# Reading a nanobody interface, swap by swap

An isoleucine on one of the target's helices sits where several parts of a nanobody meet, and it makes a good landmark for this site. The target is an anti-sigma factor antagonist from Actinomycetes, possibly just one domain of it. All structures and effects on binding here come from modelling, and none has been tested experimentally.

Target sequence: MELSLSTYDSGDHTVLEVGGEVDVYTAPRLREKLVELVEQGSRHVVVDLSRVEFLDSTGLGVLVGALKRLRAVNGTFGLVCSHERLLKIFRITALDRVFSLYDSVAAATAADGDPKAPGSYGTDADPKAPKA

Starting nanobody: QVQLQESGGGLVQAGGSLRVSCAASGRTSGGFSAAWFRQAPGKEREFLAAMGVFGFTHYGDSVRGRFTISRDYAKNSVDLQLDGLRPEDTAVYYCAAVFLRPGQSLLDVDEYWGQGTQVTVSS

Predicted complex (target, then binder):
Amino acid sequence: MELSLSTYDSGDHTVLEVGGEVDVYTAPRLREKLVELVEQGSRHVVVDLSRVEFLDSTGLGVLVGALKRLRAVNGTFGLVCSHERLLKIFRITALDRVFSLYDSVAAATAADGDPKAPGSYGTDADPKAPKA
Amino acid sequence: QVQLQESGGGLVQAGGSLRVSCAASGRTSGGFSAAWFRQAPGKEREFLAAMGVFGFTHYGDSVRGRFTISRDYAKNSVDLQLDGLRPEDTAVYYCAAVFLRPGQSLLDVDEYWGQGTQVTVSS
């Protein structure tokens, strides 16, 4: 199955629209695109998953890698997700604390972080686990 | 077929500790994401803590600093250590899990819930 990737700018945000299937065969193309955006100077990246039809653990790993890459350059990384099943899975797995999740591109580009769940994400330490 | 079993509830004095366990059985390969919730009579179900397959954890505000989530790979379980228990912690404690298999889309994954384990904290 095919993977479709397209980008556009919205202010200082780069929006990557992802459609189709993200699996072991297509994930390298997604990873390469996200690396390219950061190398070209994008610092506020939004990945729109609204048209994704398949996303497995390999695809999740690519998204986690992109988040870490954006953190390393003091950027932001947000996900637009409108699939109710995927949102429920993110909540159970605590991935909603790993990623900034938005229900629309407009919401994602209006804020660098989610005020409802600002999260302790973005550090190596869990804020609920005190440091020695 | 995947099944979740909670255990470790019971009666304990205020200030005491319990460890509740969420064990998964069936077609699991040791990697699952799980979250703990609780529900007291007449109240909404409340999120307590979650542990994902990437090692991330999160705690609800009401239990921050008192409860610790951990994974036991040998028993294929996600456990919640309940310390500093108070009478208001009295509830049925539930776990929910998602099993992430290679080549399976998250869009097709179902959540699983256990039957619950009662925790009662006396004053």

Numbering runs sequentially along each chain and follows no antibody scheme. Our landmark is target Ile92, touched by the binder's Ala35 in CDR1 and by Val98 and Glu111 in CDR3. CDR3 also meets the target loop around Leu55 and the helix bearing Arg85, while CDR2 reaches target Leu60, Ala94, Arg97 and Val98.

Each step changes the parent sequence, meaning the best design up to that point. Swaps are always in the binder.

## Step 1. S105A

Q: What happens to predicted affinity with S105A, in CDR3?

A: It holds about steady, and the parent sequence stays. Binder Ser105 touches target Phe54 and hydrogen-bonds to the backbone of target Leu55. Alanine keeps the touch but has no hydroxyl for the bond. The binder settles a little differently, gaining contact with target Leu95 while losing contact with target Glu53 and a salt bridge to target Arg85. The hydroxyl appears dispensable.

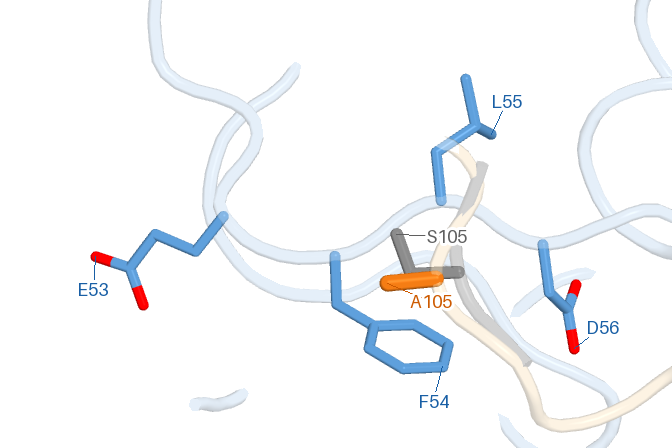
S105A near target Phe54 and Leu55, with the old side chain gray, the new one orange and target residues blue. The close-ups each come from a single predicted structure, whose polar contacts are dashed; the text counts only contacts that most of the models share.

## Step 2. S105I

Q: Does S105I raise predicted binding?

A: It doesn't; it lowers it sharply, and the swap is dropped. The model finds no reliable placement for the binder, so there are no new contacts to read. Since alanine also lacks the hydroxyl, the likelier trouble is isoleucine's branched bulk beside the target loop.

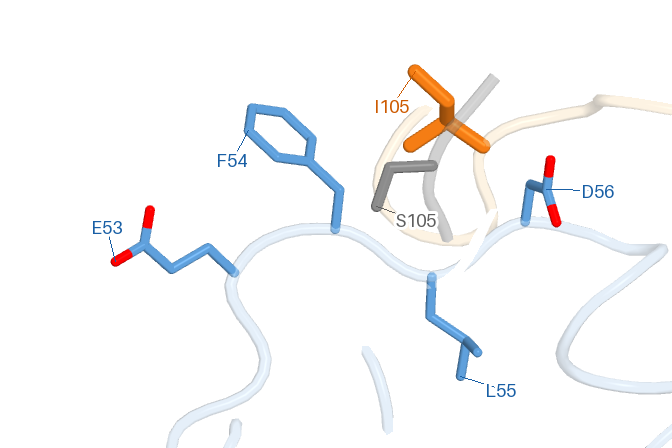
S105I beside target Glu53, Phe54, Leu55 and Asp56.

## Step 3. H58F+S105I

Q: How does H58F+S105I alter modelled recognition of the target?

A: Recognition worsens greatly, and neither swap is kept. In CDR2, binder His58 lies against target Arg97 and hydrogen-bonds to it, which a phenylalanine side chain cannot do. Again the binding geometry is uncertain. S105I does that unaided, so we learn little about H58F.

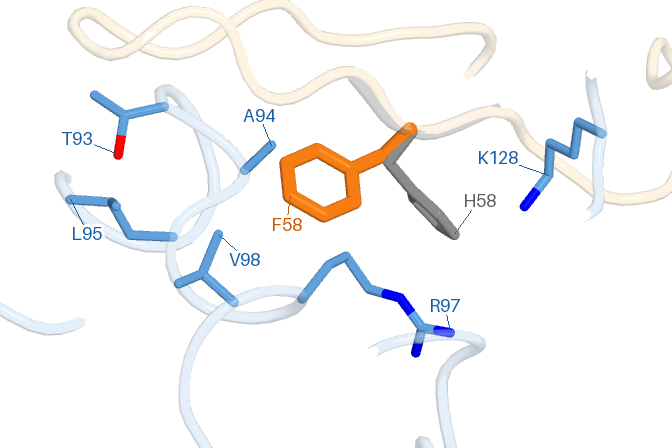
H58F near target Ala94, Arg97 and Val98, with the variant laid onto the earlier design's pose.

## Step 4. E111I

Q: Where does E111I rank against the parent sequence in predicted binding?

A: Above it, so this variant becomes the parent sequence. Binder Glu111 touches target Ile92, whereas isoleucine reaches both Ile89 and Ile92. A hydrocarbon side chain plausibly suits that greasy helix face better than a carboxylate, which is costly to strip of water.

Elsewhere, binder Trp113 gains a hydrogen bond to target Asp126 and contacts with target Ala129 and Pro130. The salt bridge from binder Asp110 to target Arg85 disappears.

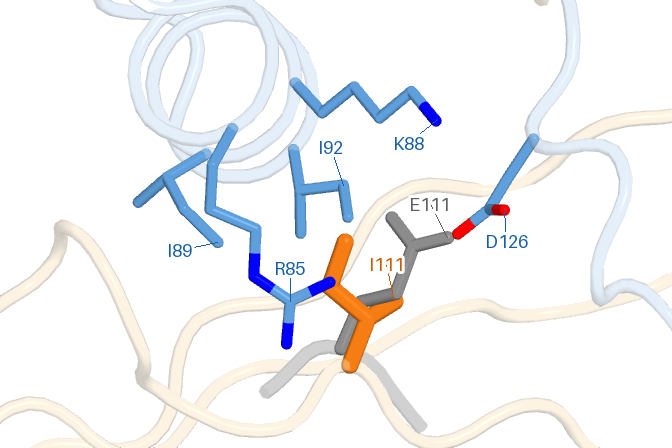
E111I near target Lys88, Ile89 and Ile92, with the old binder laid onto the new pose.

## Step 5. L106H

Q: What change in predicted affinity follows from L106H?

A: It falls steeply, and leucine stays. Binder Leu106, in CDR3, pairs backbone to backbone with target Leu55 and nestles among target Asp56, Leu60, Leu86 and Ile89. Histidine preserves the pairing and adds a hydrogen bond to the Leu55 backbone, but of those other neighbours it keeps only Leu86. The extra bond apparently cannot repay the lost hydrophobic packing.

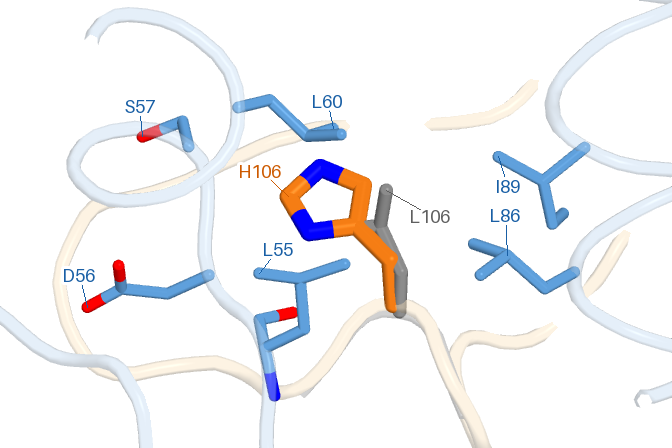
L106H among target Leu55, Leu60, Leu86 and Ile89.

## Step 6. F56E+V109A

Q: Is F56E+V109A expected to strengthen binding?

A: No, it is expected to weaken it greatly, and both swaps are discarded. Binder Phe56, in CDR2, covers target Val64, Leu95 and Val98, while glutamate retains only Val98. In CDR3, binder Val109 rests against target Ile89 and bonds through its backbone to target Arg85. Alanine loses that bond and merely grazes Ile89.

Binder Leu106 also leaves target Leu60. Both swaps remove nonpolar surface, and we cannot divide the blame.

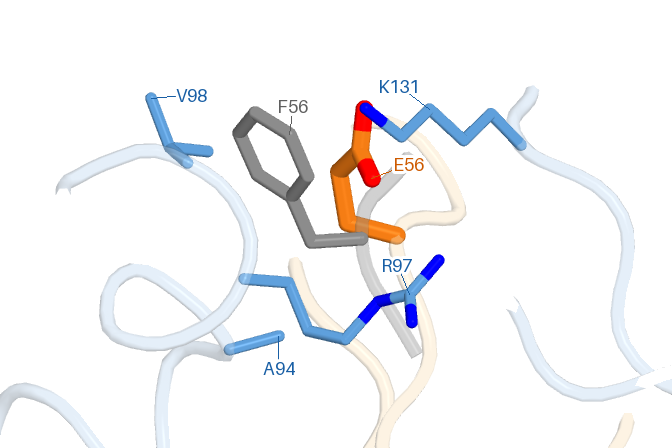
F56E near target Ala94, Arg97 and Val98, with the old binder laid onto the new pose.

## Step 7. D110E

Q: What does D110E do to predicted recognition?

A: Recognition improves, and Glu110 joins the parent sequence. By now binder Asp110, in CDR3, only brushes target Arg85. Glutamate carries the same charge on a longer arm but finds no lasting partner on the target. The contacts do not explain this gain.

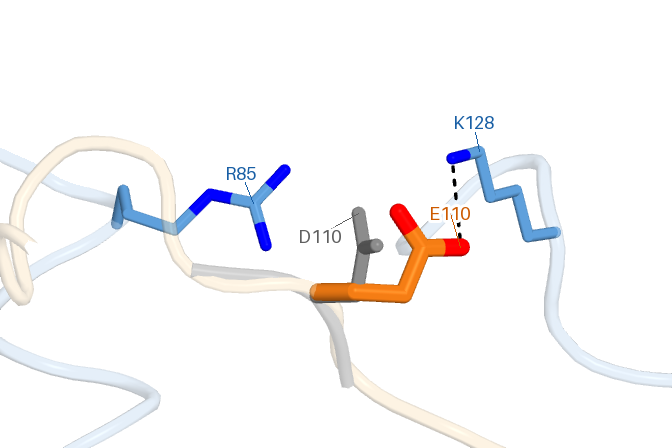
D110E with target Arg85 and Lys128.

## Step 8. G52P

Q: How does G52P compare with the parent sequence in computed binding?

A: It ranks far below, so glycine remains. Binder Gly52, in CDR2, skims target Thr93 and Ala94. Proline makes firmer contact with Thr93, but binder Phe56 comes away from target Val64, Leu95 and Val98. Proline restricts the backbone, and probably bends the loop out of the shape that presents Phe56.

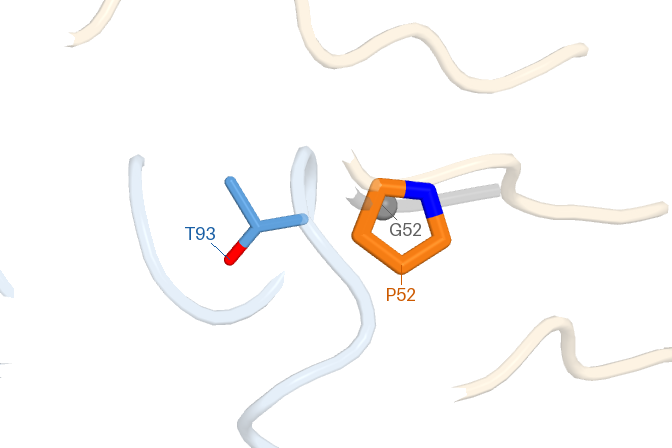
G52P next to target Thr93.

## Step 9. I111E

Q: How does predicted affinity respond to I111E?

A: It drops sharply, and isoleucine is retained. Binder Ile111 now spans target Lys88, Ile89 and Ile92, and glutamate keeps only Ile92. Binder Leu107 gains a backbone hydrogen bond to target Arg85 but leaves target Val52. This reverses the swap of step 4 in a different background, and both directions suggest a preference for a nonpolar side chain here.

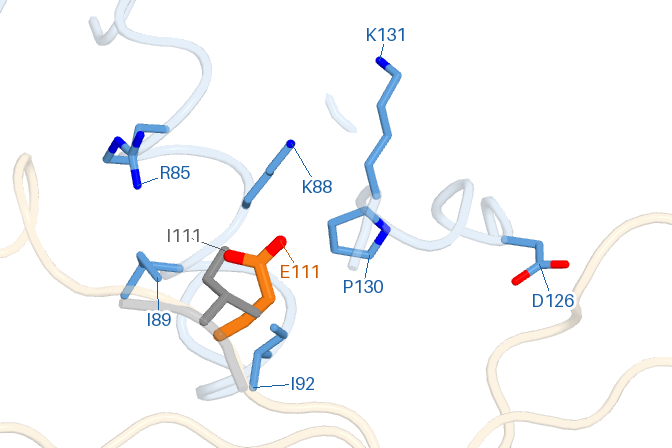
I111E beside target Arg85, Lys88, Ile89 and Ile92.

## Step 10. L106F

Q: Does L106F improve modelled binding?

A: It doesn't; it lowers it, and the parent sequence stands. Phenylalanine keeps the backbone pairing with target Leu55 and touches target Ser57 and Leu60, but gives up leucine's contacts with Leu86 and Ile89. Binder Phe56 also slips off target Val64 and Leu95.

The loss is milder than with histidine. We can infer that this spot wants a hydrophobic residue, and that leucine's shape fits better than either flat ring.

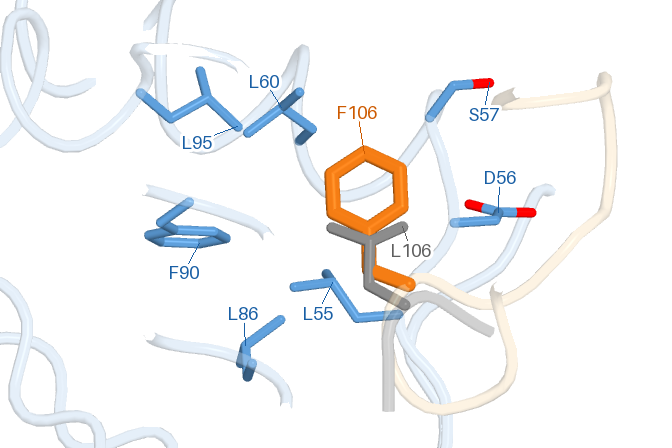
L106F among target Leu55, Ser57, Leu60 and Leu86.

## Step 11. A96W

Q: How does A96W affect recognition in the model?

A: Recognition becomes much worse, and the swap is set aside. Binder Ala96, at the base of CDR3, scarcely reaches target Ile92, while tryptophan lies against it. A close approach between binder Arg64 and target Arg97, both positive, also disappears. Those changes sound helpful and leave the loss unexplained. Perhaps the large ring crowds the binder's own structure.

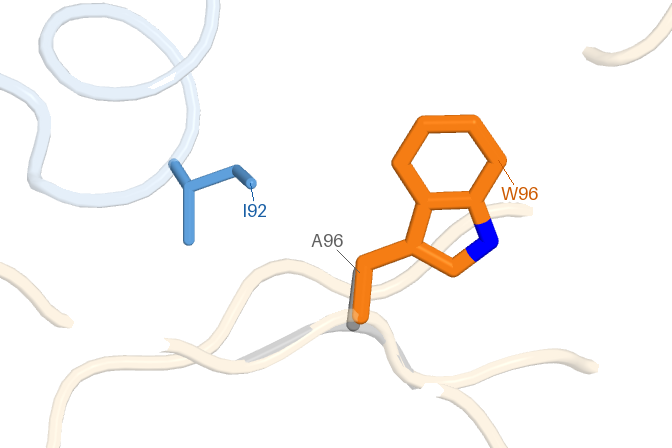
A96W near target Ile92, with the old binder laid onto the new pose.

## Step 12. P102I+D108T

Q: Where should P102I+D108T be placed relative to the parent sequence in predicted binding?

A: Far below it, and neither swap goes forward. Both CDR3 residues make only glancing contact, Pro102 with target Asp56, Ser57 and Thr58, and Asp108 with target Arg85. The variant has no dependable bound arrangement. Losing proline's stiffness or aspartate's charge could unsettle the loop, but the pair cannot tell us which.

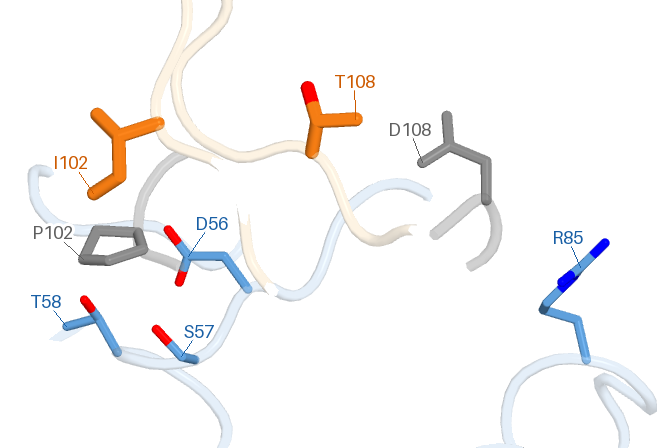
P102I+D108T near target Asp56, Ser57, Thr58 and Arg85, with the variant laid onto the earlier design's pose.

## Step 13. A35V

Q: What becomes of predicted affinity with A35V?

A: It falls a long way, so alanine stays. Either residue at this CDR1 position touches target Ile92, but with valine, the binder's framework residue Phe47 loses target Arg91. The added methyl groups may act as a wedge where the surfaces already fit closely.

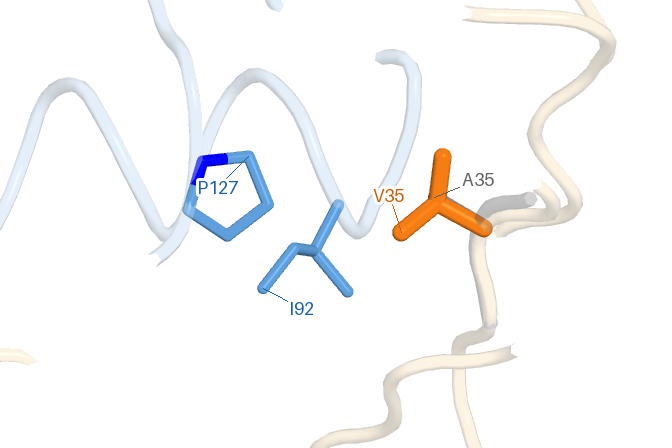
A35V with target Ile92 and Pro127.

## Step 14. A50D+L100T

Q: Is binding predicted to rise with A50D+L100T?

A: No, it is predicted to fall heavily, and both swaps are rejected. Binder Ala50, in CDR2, sits against target Ala94, and binder Leu100, in CDR3, lightly brushes target Ser57, Leu60 and Thr93. The model cannot place the variant with any assurance. Burying a charge against Ala94 is a plausible cause, though the threonine may contribute too.

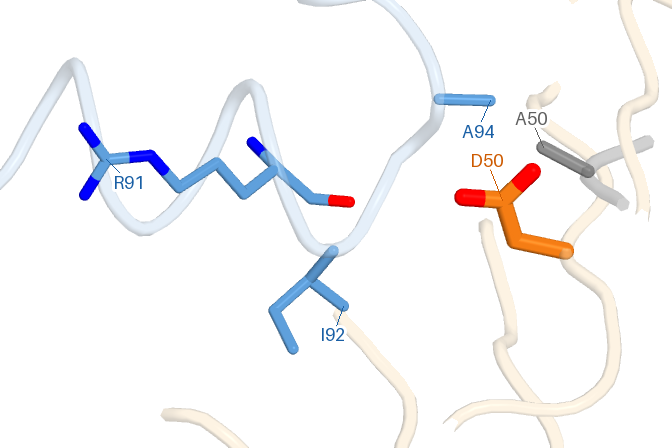
A50D near target Arg91, Ile92 and Ala94.

## Step 15. F56W+R101F

Q: How does F56W+R101F change computed recognition?

A: Recognition worsens, and the parent sequence is unchanged. Tryptophan keeps target Leu95 and Val98 but loses Val64. In CDR3, binder Arg101 just reaches target Asp56 and Ser57, and phenylalanine makes no persistent contact.

The binder gains contacts with target Ile92 and Thr93, but its Phe54 leaves target Leu60 and its Gly103 loses a backbone hydrogen bond to target Asp56. Either swap could be responsible.

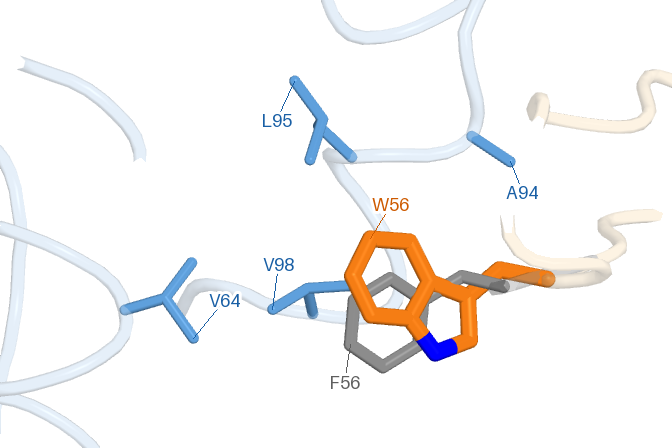
F56W beside target Val64, Leu95 and Val98.

## Step 16. V109Y

Q: How does V109Y rank against the parent sequence in expected binding?

A: Far below, so valine is kept. Tyrosine loses valine's backbone hydrogen bond to target Arg85 and only grazes Arg85 and Ile89. Alanine showed similar losses in step 6, though with a companion swap. Valine's intermediate size may be what lets the backbone and side chain engage together.

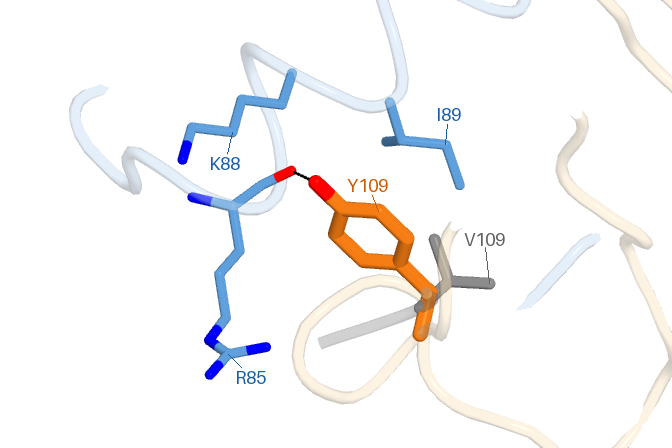
V109Y near target Arg85, Lys88 and Ile89.

## Step 17. H58S+L107V

Q: What change in predicted affinity comes with H58S+L107V?

A: It rises, and both swaps are carried forward. Binder Ser58 gives up histidine's contact with target Arg97 and only skims target Ala94 and Asp96. Arg97 instead gains a hydrogen bond to the backbone of binder Tyr59 and a salt bridge with binder Asp61, perhaps because serine leaves it room. Binder Phe56 also reaches target Lys68.

In CDR3, Leu107 touches target Val52, Glu53, His83 and Leu86, whereas valine meets His83 and Arg85. Binder Ser105 loses its bond to target Leu55, and binder Ile111 leaves target Lys88 and Ile89. Neither swap is tested alone, so the credit belongs to the pair.

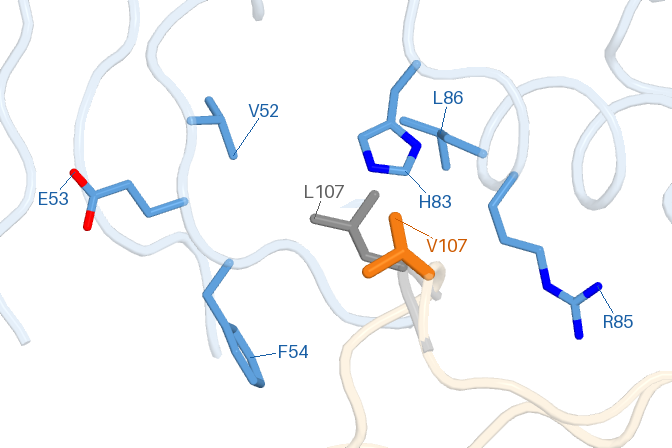
L107V among target Val52, Glu53, His83, Arg85 and Leu86.

## The resulting design

The best design overall carries H58S+L107V+D110E+E111I. It is predicted to bind far better than the starting nanobody, and its interface is modelled with confidence.

Final sequence: QVQLQESGGGLVQAGGSLRVSCAASGRTSGGFSAAWFRQAPGKEREFLAAMGVFGFTSYGDSVRGRFTISRDYAKNSVDLQLDGLRPEDTAVYYCAAVFLRPGQSLVDVEIYWGQGTQVTVSS

In this model, binder Glu110 forms a salt bridge with target Lys128, a contact not seen when the swap first appears. The framework residues Gln39, Arg45, Tyr94 and Trp113 meet the target's C-terminal tail.

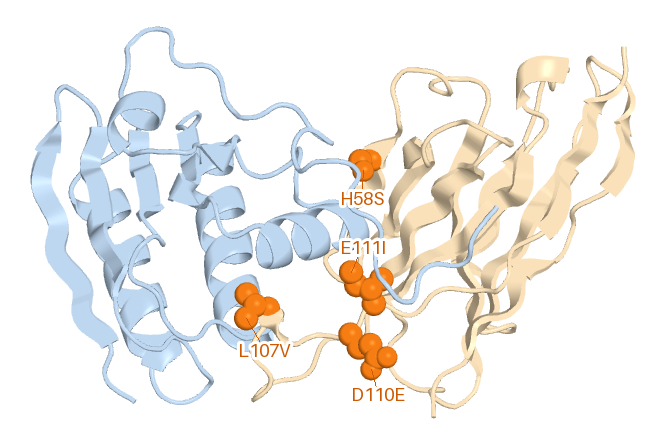
The whole final complex, with the target pale blue, the binder pale orange and side chains that differ from the start as orange spheres.

## What this target wants

The predictions favor nonpolar side chains of well-matched size. In CDR3, that means Leu106 against target Leu55, Leu60 and Leu86, Val109 against target Ile89, and Ile111 against target Ile92. In CDR2, binder Phe54 and Phe56 together cover target Leu60, Val64, Leu95 and Val98, although Phe54 is never varied and Phe56 only in paired swaps.

Around this core, the models favor keeping the CDR3 backbone bonds to target Leu55 and Arg85, with glutamate at binder position 110. Ser58 and Val107 are favored as a pair, with binder Tyr59 and Asp61 engaging target Arg97.

Binder positions 35, 52, 96 and 105 do best small. The predictions argue against added bulk there, proline at 52, rings at 106 or 109, and glutamate at 111. More tentatively, they also disfavor acidic side chains at 50 and 56, where the binder faces nonpolar parts of the target.